Changing a nanobody against a Bacillota transcriptional regulator

The target is a winged helix-turn-helix transcriptional regulator from Bacillota.

Target sequence: MLKIKCPVGITQNIIAGKWKLVIIWTLKDGVLRFNELLRALPEIRQGYLTQQLRELERDGLVHREVYREVPPKVEYSLTDMGHKFLKVMDKMFE

Starting nanobody, numbered sequentially along the chain: EVQLVESGGGLVQPGGSLRLSCAASGYTFNGYAMGWYRQAPGKGREFVAAILYADDGKYADSVKGRFTISRDNSKNTVYLQMNSLRAEDTAVYYCAAARRYGSEPDYWGQGTQVTVSS

All structures and binding outcomes described here are computed predictions, not measurements.

1. What does Tyr53→Leu do in the binder's CDR2? It ranks worse than the parent, the best design so far, which here is the starting nanobody. Tyrosine rests against target His83 and hydrogen-bonds to target Asp80. Leucine keeps the histidine contact but has no polar group for the bond, suggesting that a hydrophobic side chain alone is not enough here.

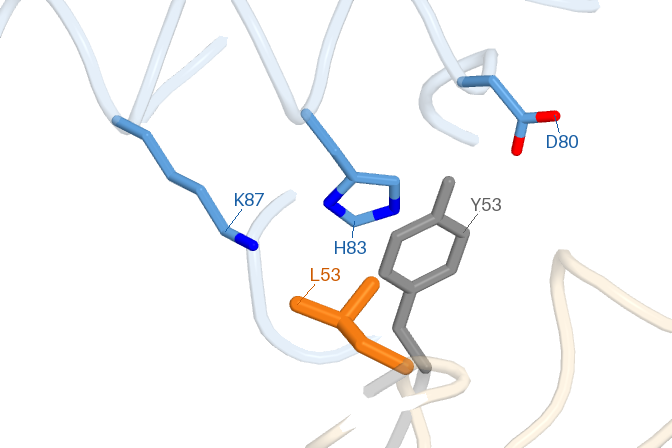
Tyr53→Leu, with the old side chain in gray, the new one in orange, and target Asp80, His83 and Lys87 in blue. These views use one predicted model apiece and draw its polar contacts as dashes; the text goes by what most predictions agree on, which may be fewer bonds.

2. How does Thr28→Ser + Tyr32→Arg fare in CDR1? The pair ranks worse. Ser28 loses threonine's contact with target His63 and its backbone hydrogen bond to target Tyr67. Arg32 forms a salt bridge with target Glu75 but gives up tyrosine's packing against target Val31. Contacts also shift in the other binder loops, and neither change can be singled out.

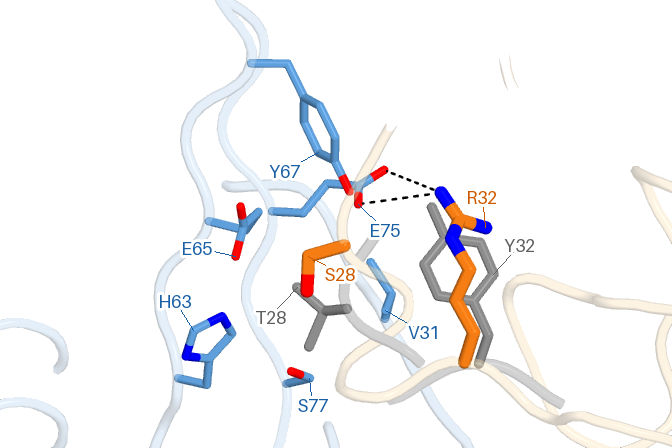
Thr28→Ser + Tyr32→Arg beside target Val31, His63, Tyr67 and Glu75.

3. What happens with Tyr32→Phe, which removes only a hydroxyl? The design ranks worse. The ring still lies against target Val31, but its hydrogen bond and packing with target Glu75 disappear, as does the bond from binder Tyr107 to target Lys73. The hydroxyl probably matters because it ties the ring to the glutamate.

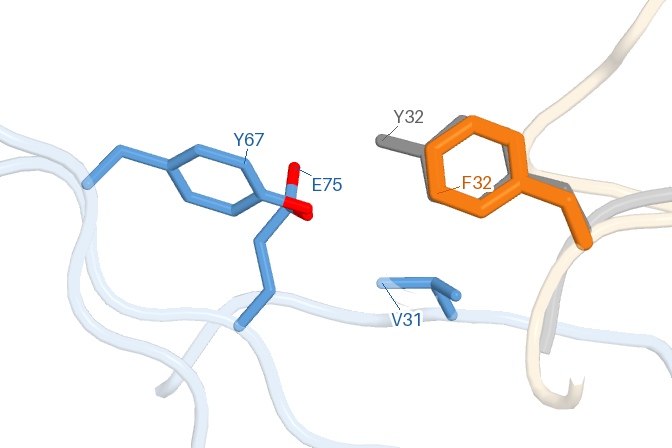
Tyr32→Phe with target Val31, Tyr67 and Glu75.

4. Does Tyr53→Arg move the ranking? Yes, it ranks worse. Arginine could in principle pair with target Asp80, but the variant cannot be placed reliably. There is no telling what, if anything, replaces tyrosine's contacts with target Asp80 and His83.

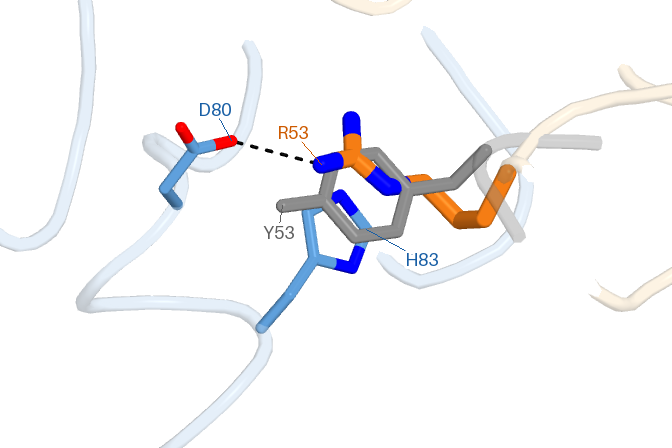
Tyr53→Arg near target Asp80 and His83.

5. What follows from Arg99→Leu in CDR3? It ranks far worse. In the parent, Arg99 lies against target Val31, bonds to it backbone to backbone, and forms a salt bridge with target Glu36. Leucine cannot supply that charge pairing, a plausible cause of the drop, although the variant's position on the target is uncertain.

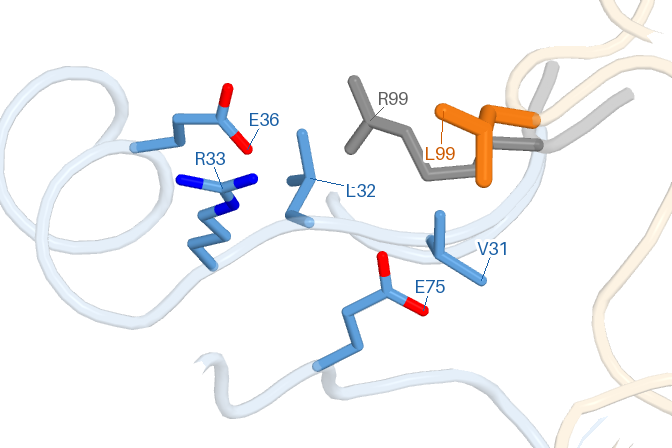
Arg99→Leu with target Val31, Arg33, Glu36 and Glu75.

6. And if Arg99→Asp reverses the charge? This also ranks far worse. Binder Arg99 sits near the like-charged target Arg33, which an aspartate might suit, but an acid would also face target Glu36. The model settles on no dependable arrangement, so repulsion by the glutamate is only an inference.

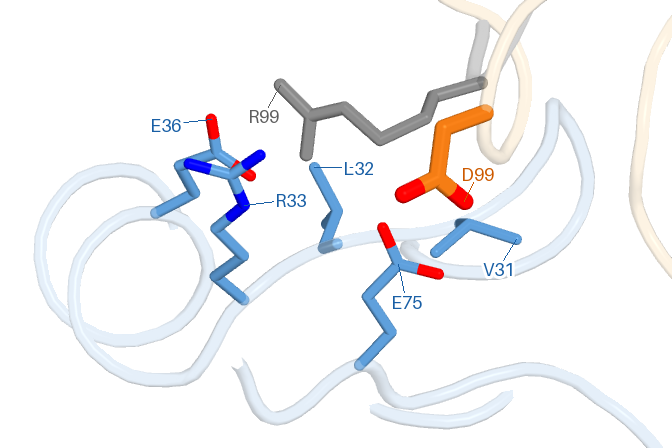
Arg99→Asp laid onto the parent's pose, with target Val31, Arg33, Glu36 and Glu75.

7. What comes of Gly26→Ala at the start of CDR1? It ranks better and becomes the parent. Glycine only grazes target Tyr67, and alanine has no lasting target contact, but its neighbors rearrange. Binder Tyr27 gains hydrogen bonds to target Glu69 and Lys73, and the backbone bond to target Tyr67 passes from binder Thr28 to Phe29. Binder Tyr53 loses its bond to target Asp80. Alanine is less flexible than glycine and may steady a useful loop shape.

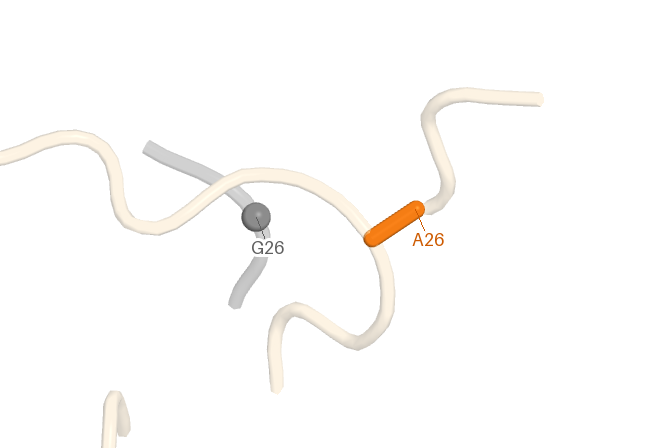
Gly26→Ala, with no target residue close enough to be drawn.

8. How does Asn30→Ile compare with this parent? It ranks about the same and is not kept. Asparagine hydrogen-bonds to target His63 and Glu65 and leans against the histidine. Isoleucine retains only the packing, and binder Leu52 loses touch with target Gly30. Those hydrogen bonds seem to bring little net benefit, perhaps because water can satisfy the same groups.

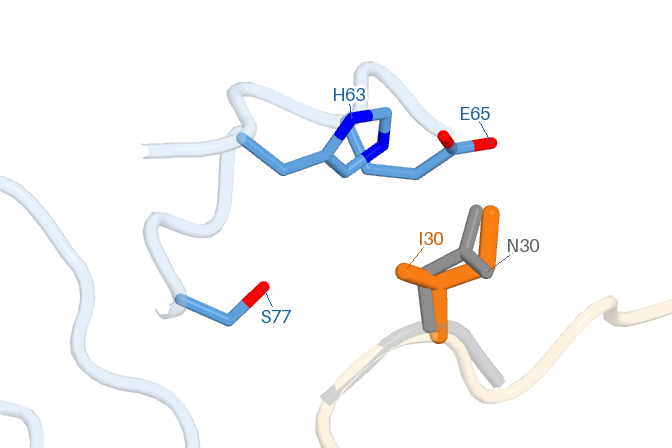
Asn30→Ile beside target His63, Glu65 and Ser77.

9. Where does Thr28→Gln + Tyr32→Arg land? It ranks far worse. Gln28 finds no steady partner in place of threonine's bond to target Glu65. Arg32 pairs with target Glu75, but leaves target Val31 and puts a positive charge near target Lys73. The recently gained hydrogen bonds of binder Tyr27 and Phe29 also vanish, suggesting a wider disturbance of CDR1.

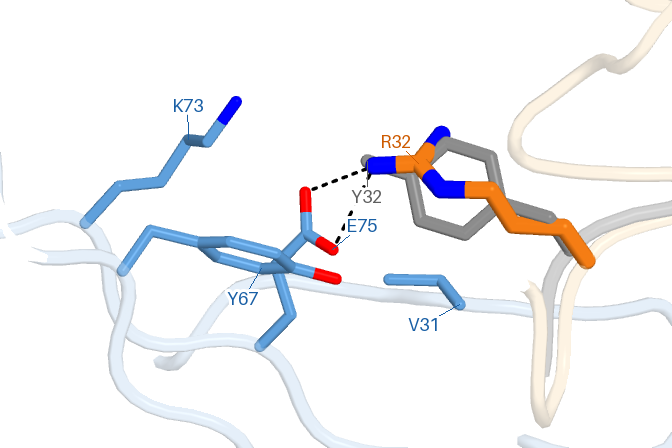
The Tyr32→Arg change with target Val31, Tyr67, Lys73 and Glu75.

10. What does Tyr32→Arg do alone? It ranks far worse, so the drop needs no change at binder position 28. Arginine makes a salt bridge with target Glu75 and a hydrogen bond to target Tyr67, yet again loses the packing on target Val31 and approaches target Lys73. The same bonds from binder Tyr27 and Phe29 go. A neutral ring appears to suit this patch of mixed charge better.

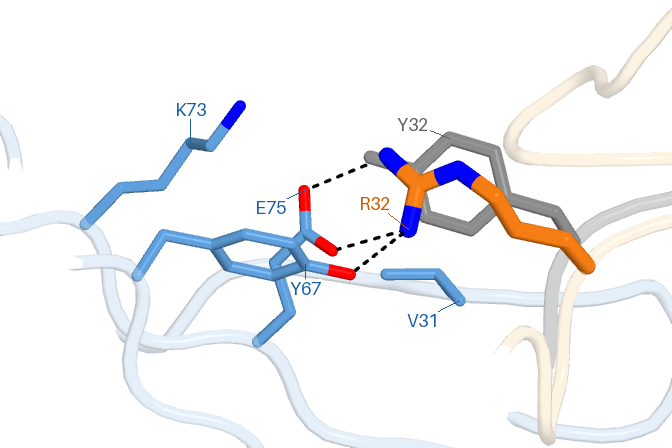
Tyr32→Arg among target Val31, Tyr67, Lys73 and Glu75.

11. What is the effect of Thr28→Ser + Asn30→Ile? The combination ranks far worse. The binder shifts: residue 28 bonds to target Tyr67 instead of Glu65, and residue 30 leaves target His63 and Glu65 for Asp80. Binder Tyr53 regains its bond to target Asp80, but binder Tyr27 loses its packing on target Tyr67 and its bonds to target Glu69 and Lys73. Since Asn30→Ile alone is neutral, the serine or the pairing is the likely cause.

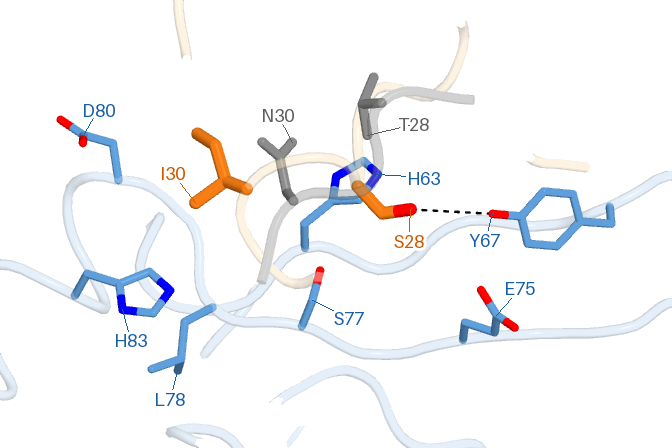
Thr28→Ser + Asn30→Ile, with the old binder laid onto the new pose, near target His63, Tyr67 and Asp80.

12. How does Tyr32→Arg + Tyr53→Gln turn out? It ranks far worse. Arg32 behaves as in trial 10, with the same losses along CDR1. Gln53 still meets target His83, but lacks tyrosine's contact with target Leu78 and its bond to the backbone of target Lys28. Arg32 alone causes a large drop, so glutamine's share is unclear.

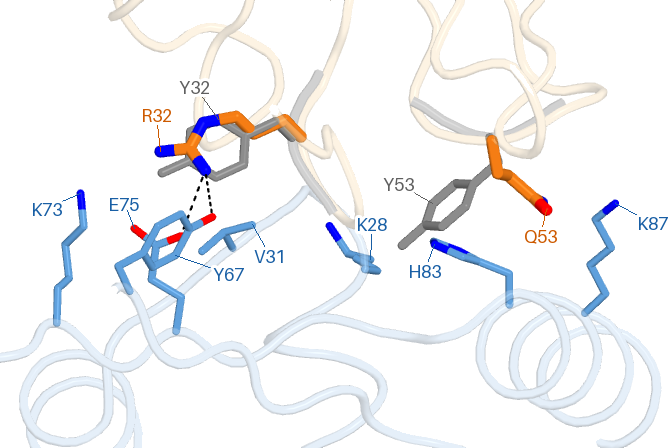
Tyr32→Arg + Tyr53→Gln with target Lys28, Val31, Lys73, Glu75 and His83.

13. What about Asn30→Ile + Ala33→Pro? This ranks better, and both changes pass into the new parent. Ile30 stays against target His63 without asparagine's hydrogen bonds, while Pro33 brushes target Asp29 and Gly30, where alanine has no steady contact. Binder Tyr53 gains packing on target Lys28, and binder Tyr101 on target Asp29, though binder Leu52 and Tyr107 lose contacts. Given the neutral result for Ile30 alone, proline may help by stiffening the end of CDR1, but it is not tested separately.

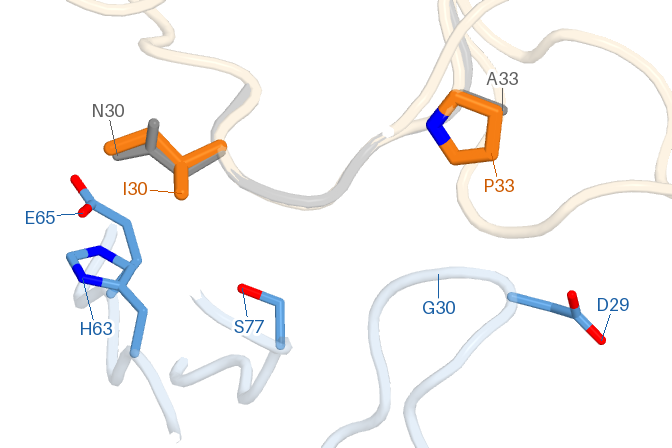
Asn30→Ile + Ala33→Pro beside target Asp29, Gly30, His63 and Glu65.

14. How does this parent respond to Arg99→Leu? The variant ranks far worse. Leucine keeps the backbone bond to target Val31, but loses arginine's packing there and its salt bridges to target Glu36 and Glu75. Binder Tyr27 and Tyr53 lose contacts too. With the backbone bond intact, the result points to the arginine side chain's reach and charge.

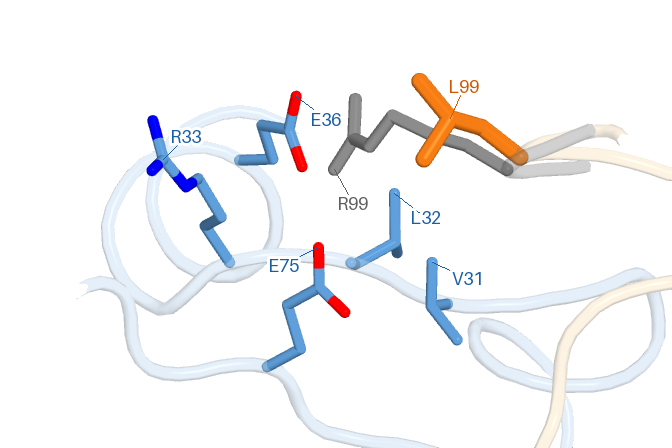
Arg99→Leu near target Val31, Glu36 and Glu75.

15. What if Tyr53→Gly removes the side chain altogether? The design ranks worse. Tyrosine nestles against target Lys28, Leu78 and His83 and bonds to the lysine's backbone, whereas glycine only skims target Asp80 and His83. CDR1 contacts also rearrange. The large ring seems to fill a space that glycine leaves open.

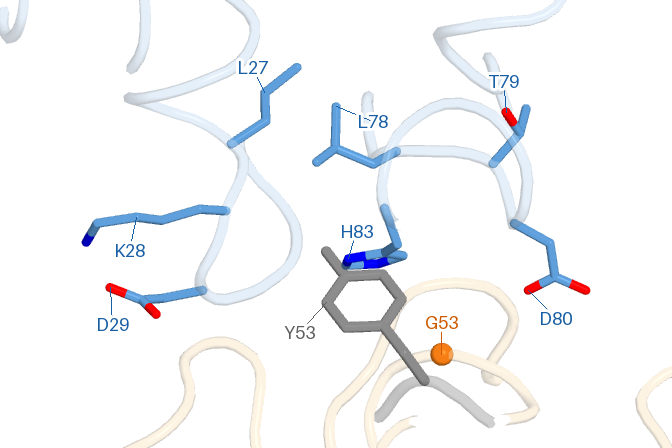
Tyr53→Gly with target Lys28, Leu78, Asp80 and His83.

16. What results from Phe29→Arg + Ile30→Glu? The pair ranks far worse. Arg29 packs against and hydrogen-bonds to target Tyr67, which Phe29 holds through its backbone. Glu30 loses isoleucine's contact with target His63, and binder Tyr27 loses its packing on target Tyr67 and its bonds to target Glu69 and Lys73. Removing phenylalanine may unsettle the loop, or glutamate may be repelled by target Glu65; the trial cannot separate these.

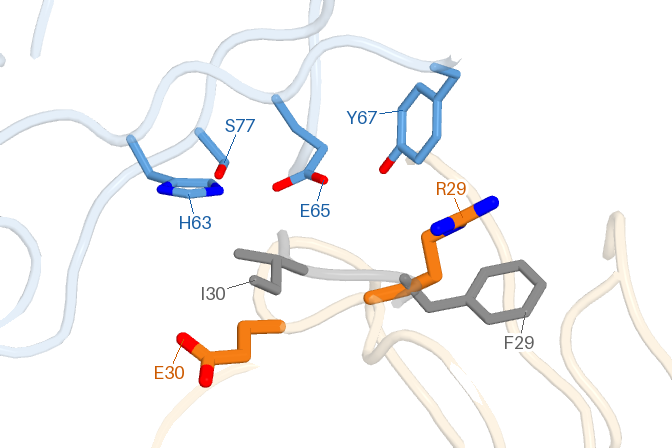
Phe29→Arg + Ile30→Glu beside target His63, Glu65 and Tyr67.

17. How does Tyr27→Trp + Arg100→Lys, keeping a ring and a charge, compare? It ranks far worse. Trp27 still lies against target Tyr67 and Lys73 but lacks the bonds to target Glu69 and Lys73. Arg100 hydrogen-bonds to the backbone of target Thr26, Gly30 and Val31 and packs along that loop, while lysine scarcely reaches target Asp29. Its single amine probably cannot replace arginine's broad array of donors, though either change could drive the drop.

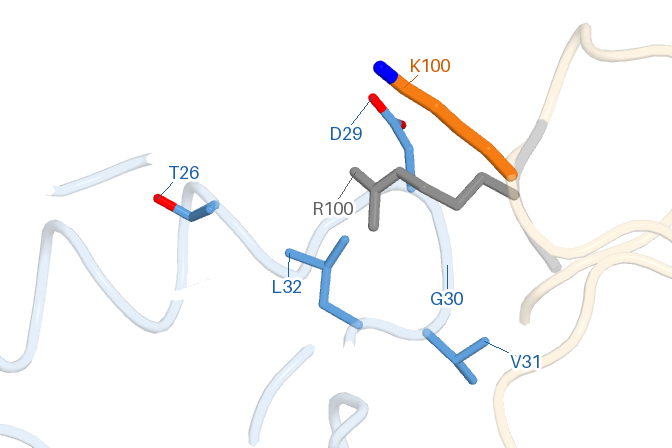
The Arg100→Lys change with target Thr26, Asp29, Gly30, Val31 and Leu32.

18. And Tyr27→Trp + Tyr32→Met? This too ranks far worse. Here Trp27 keeps no consistent target contact. Met32 preserves the packing on target Val31 but none of tyrosine's hold on target Glu75, and binder Phe29 loses its backbone bond to target Tyr67. Both changes remove a hydrogen-bonding hydroxyl, and both may contribute.

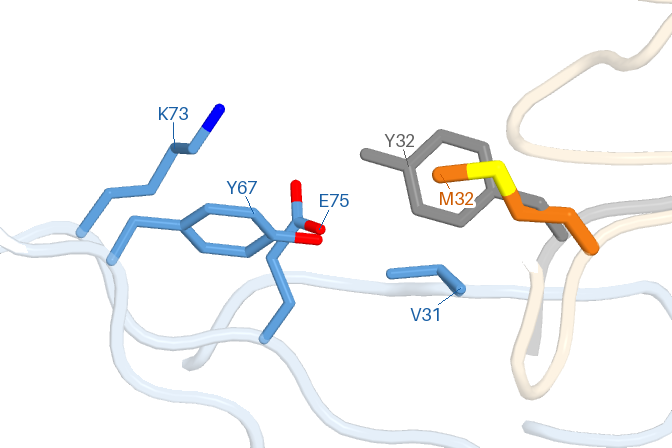
The Tyr32→Met change with target Val31, Tyr67, Lys73 and Glu75.

19. What does Phe29→Ile + Tyr53→Asn bring? The design ranks far worse. Ile29 has no stable target contact, and the backbone bond to target Tyr67 returns to binder Thr28. Asn53 touches target His83 but no longer Lys28 or Leu78, and binder Tyr32 loses its packing on target Glu75. Lost aromatic bulk at either site could be responsible.

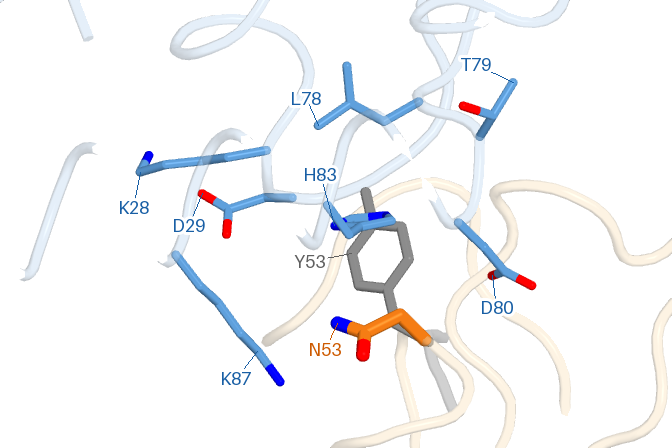
The Tyr53→Asn change near target Lys28, Leu78, Asp80 and His83.

The best design overall comes from trial 13. It carries Gly26→Ala + Asn30→Ile + Ala33→Pro, ranks far better than the start, and has a confidently predicted interface.

Final sequence: EVQLVESGGGLVQPGGSLRLSCAASAYTFIGYPMGWYRQAPGKGREFVAAILYADDGKYADSVKGRFTISRDNSKNTVYLQMNSLRAEDTAVYYCAAARRYGSEPDYWGQGTQVTVSS

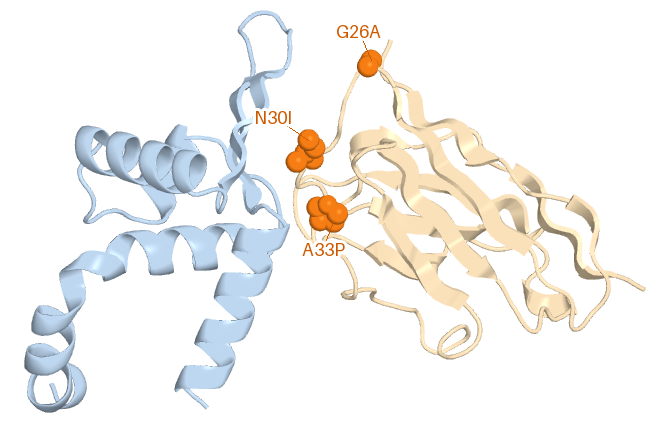
The final complex, with the target pale blue, the binder pale orange, and the side chains that differ from the start as orange spheres.

The predictions favor a binder that grips the target loop from Asp29 to Leu32. Binder Gly31 and Arg99 pair their backbones with target Val31, and binder Tyr101 does so with target Asp29. Arginine is favored at binder position 99, where it reaches target Glu36 and Glu75. It probably also suits position 100, where it bonds to the target backbone, although that position is changed only in a pair.

Around this center, the predictions favor tyrosines that both pack and hydrogen-bond. Binder Tyr32 spans target Val31 and Glu75, and binder Tyr53 fits against target Lys28, Leu78 and His83. Binder Tyr27 engages target Tyr67, Glu69 and Lys73, though it too is tested only in pairs. Binder Thr28 and Phe29 look worth keeping beside target Glu65 and Tyr67, while position 30 accepts asparagine or isoleucine against target His63.

The predicted gains come with alanine at binder position 26 and with proline at 33 alongside Ile30, which may shape CDR1 while adding little contact of their own. The predictions disfavor removing or reversing the charge at binder position 99, placing arginine at 32 near target Lys73, and trading the interface tyrosines for side chains that do only part of their job.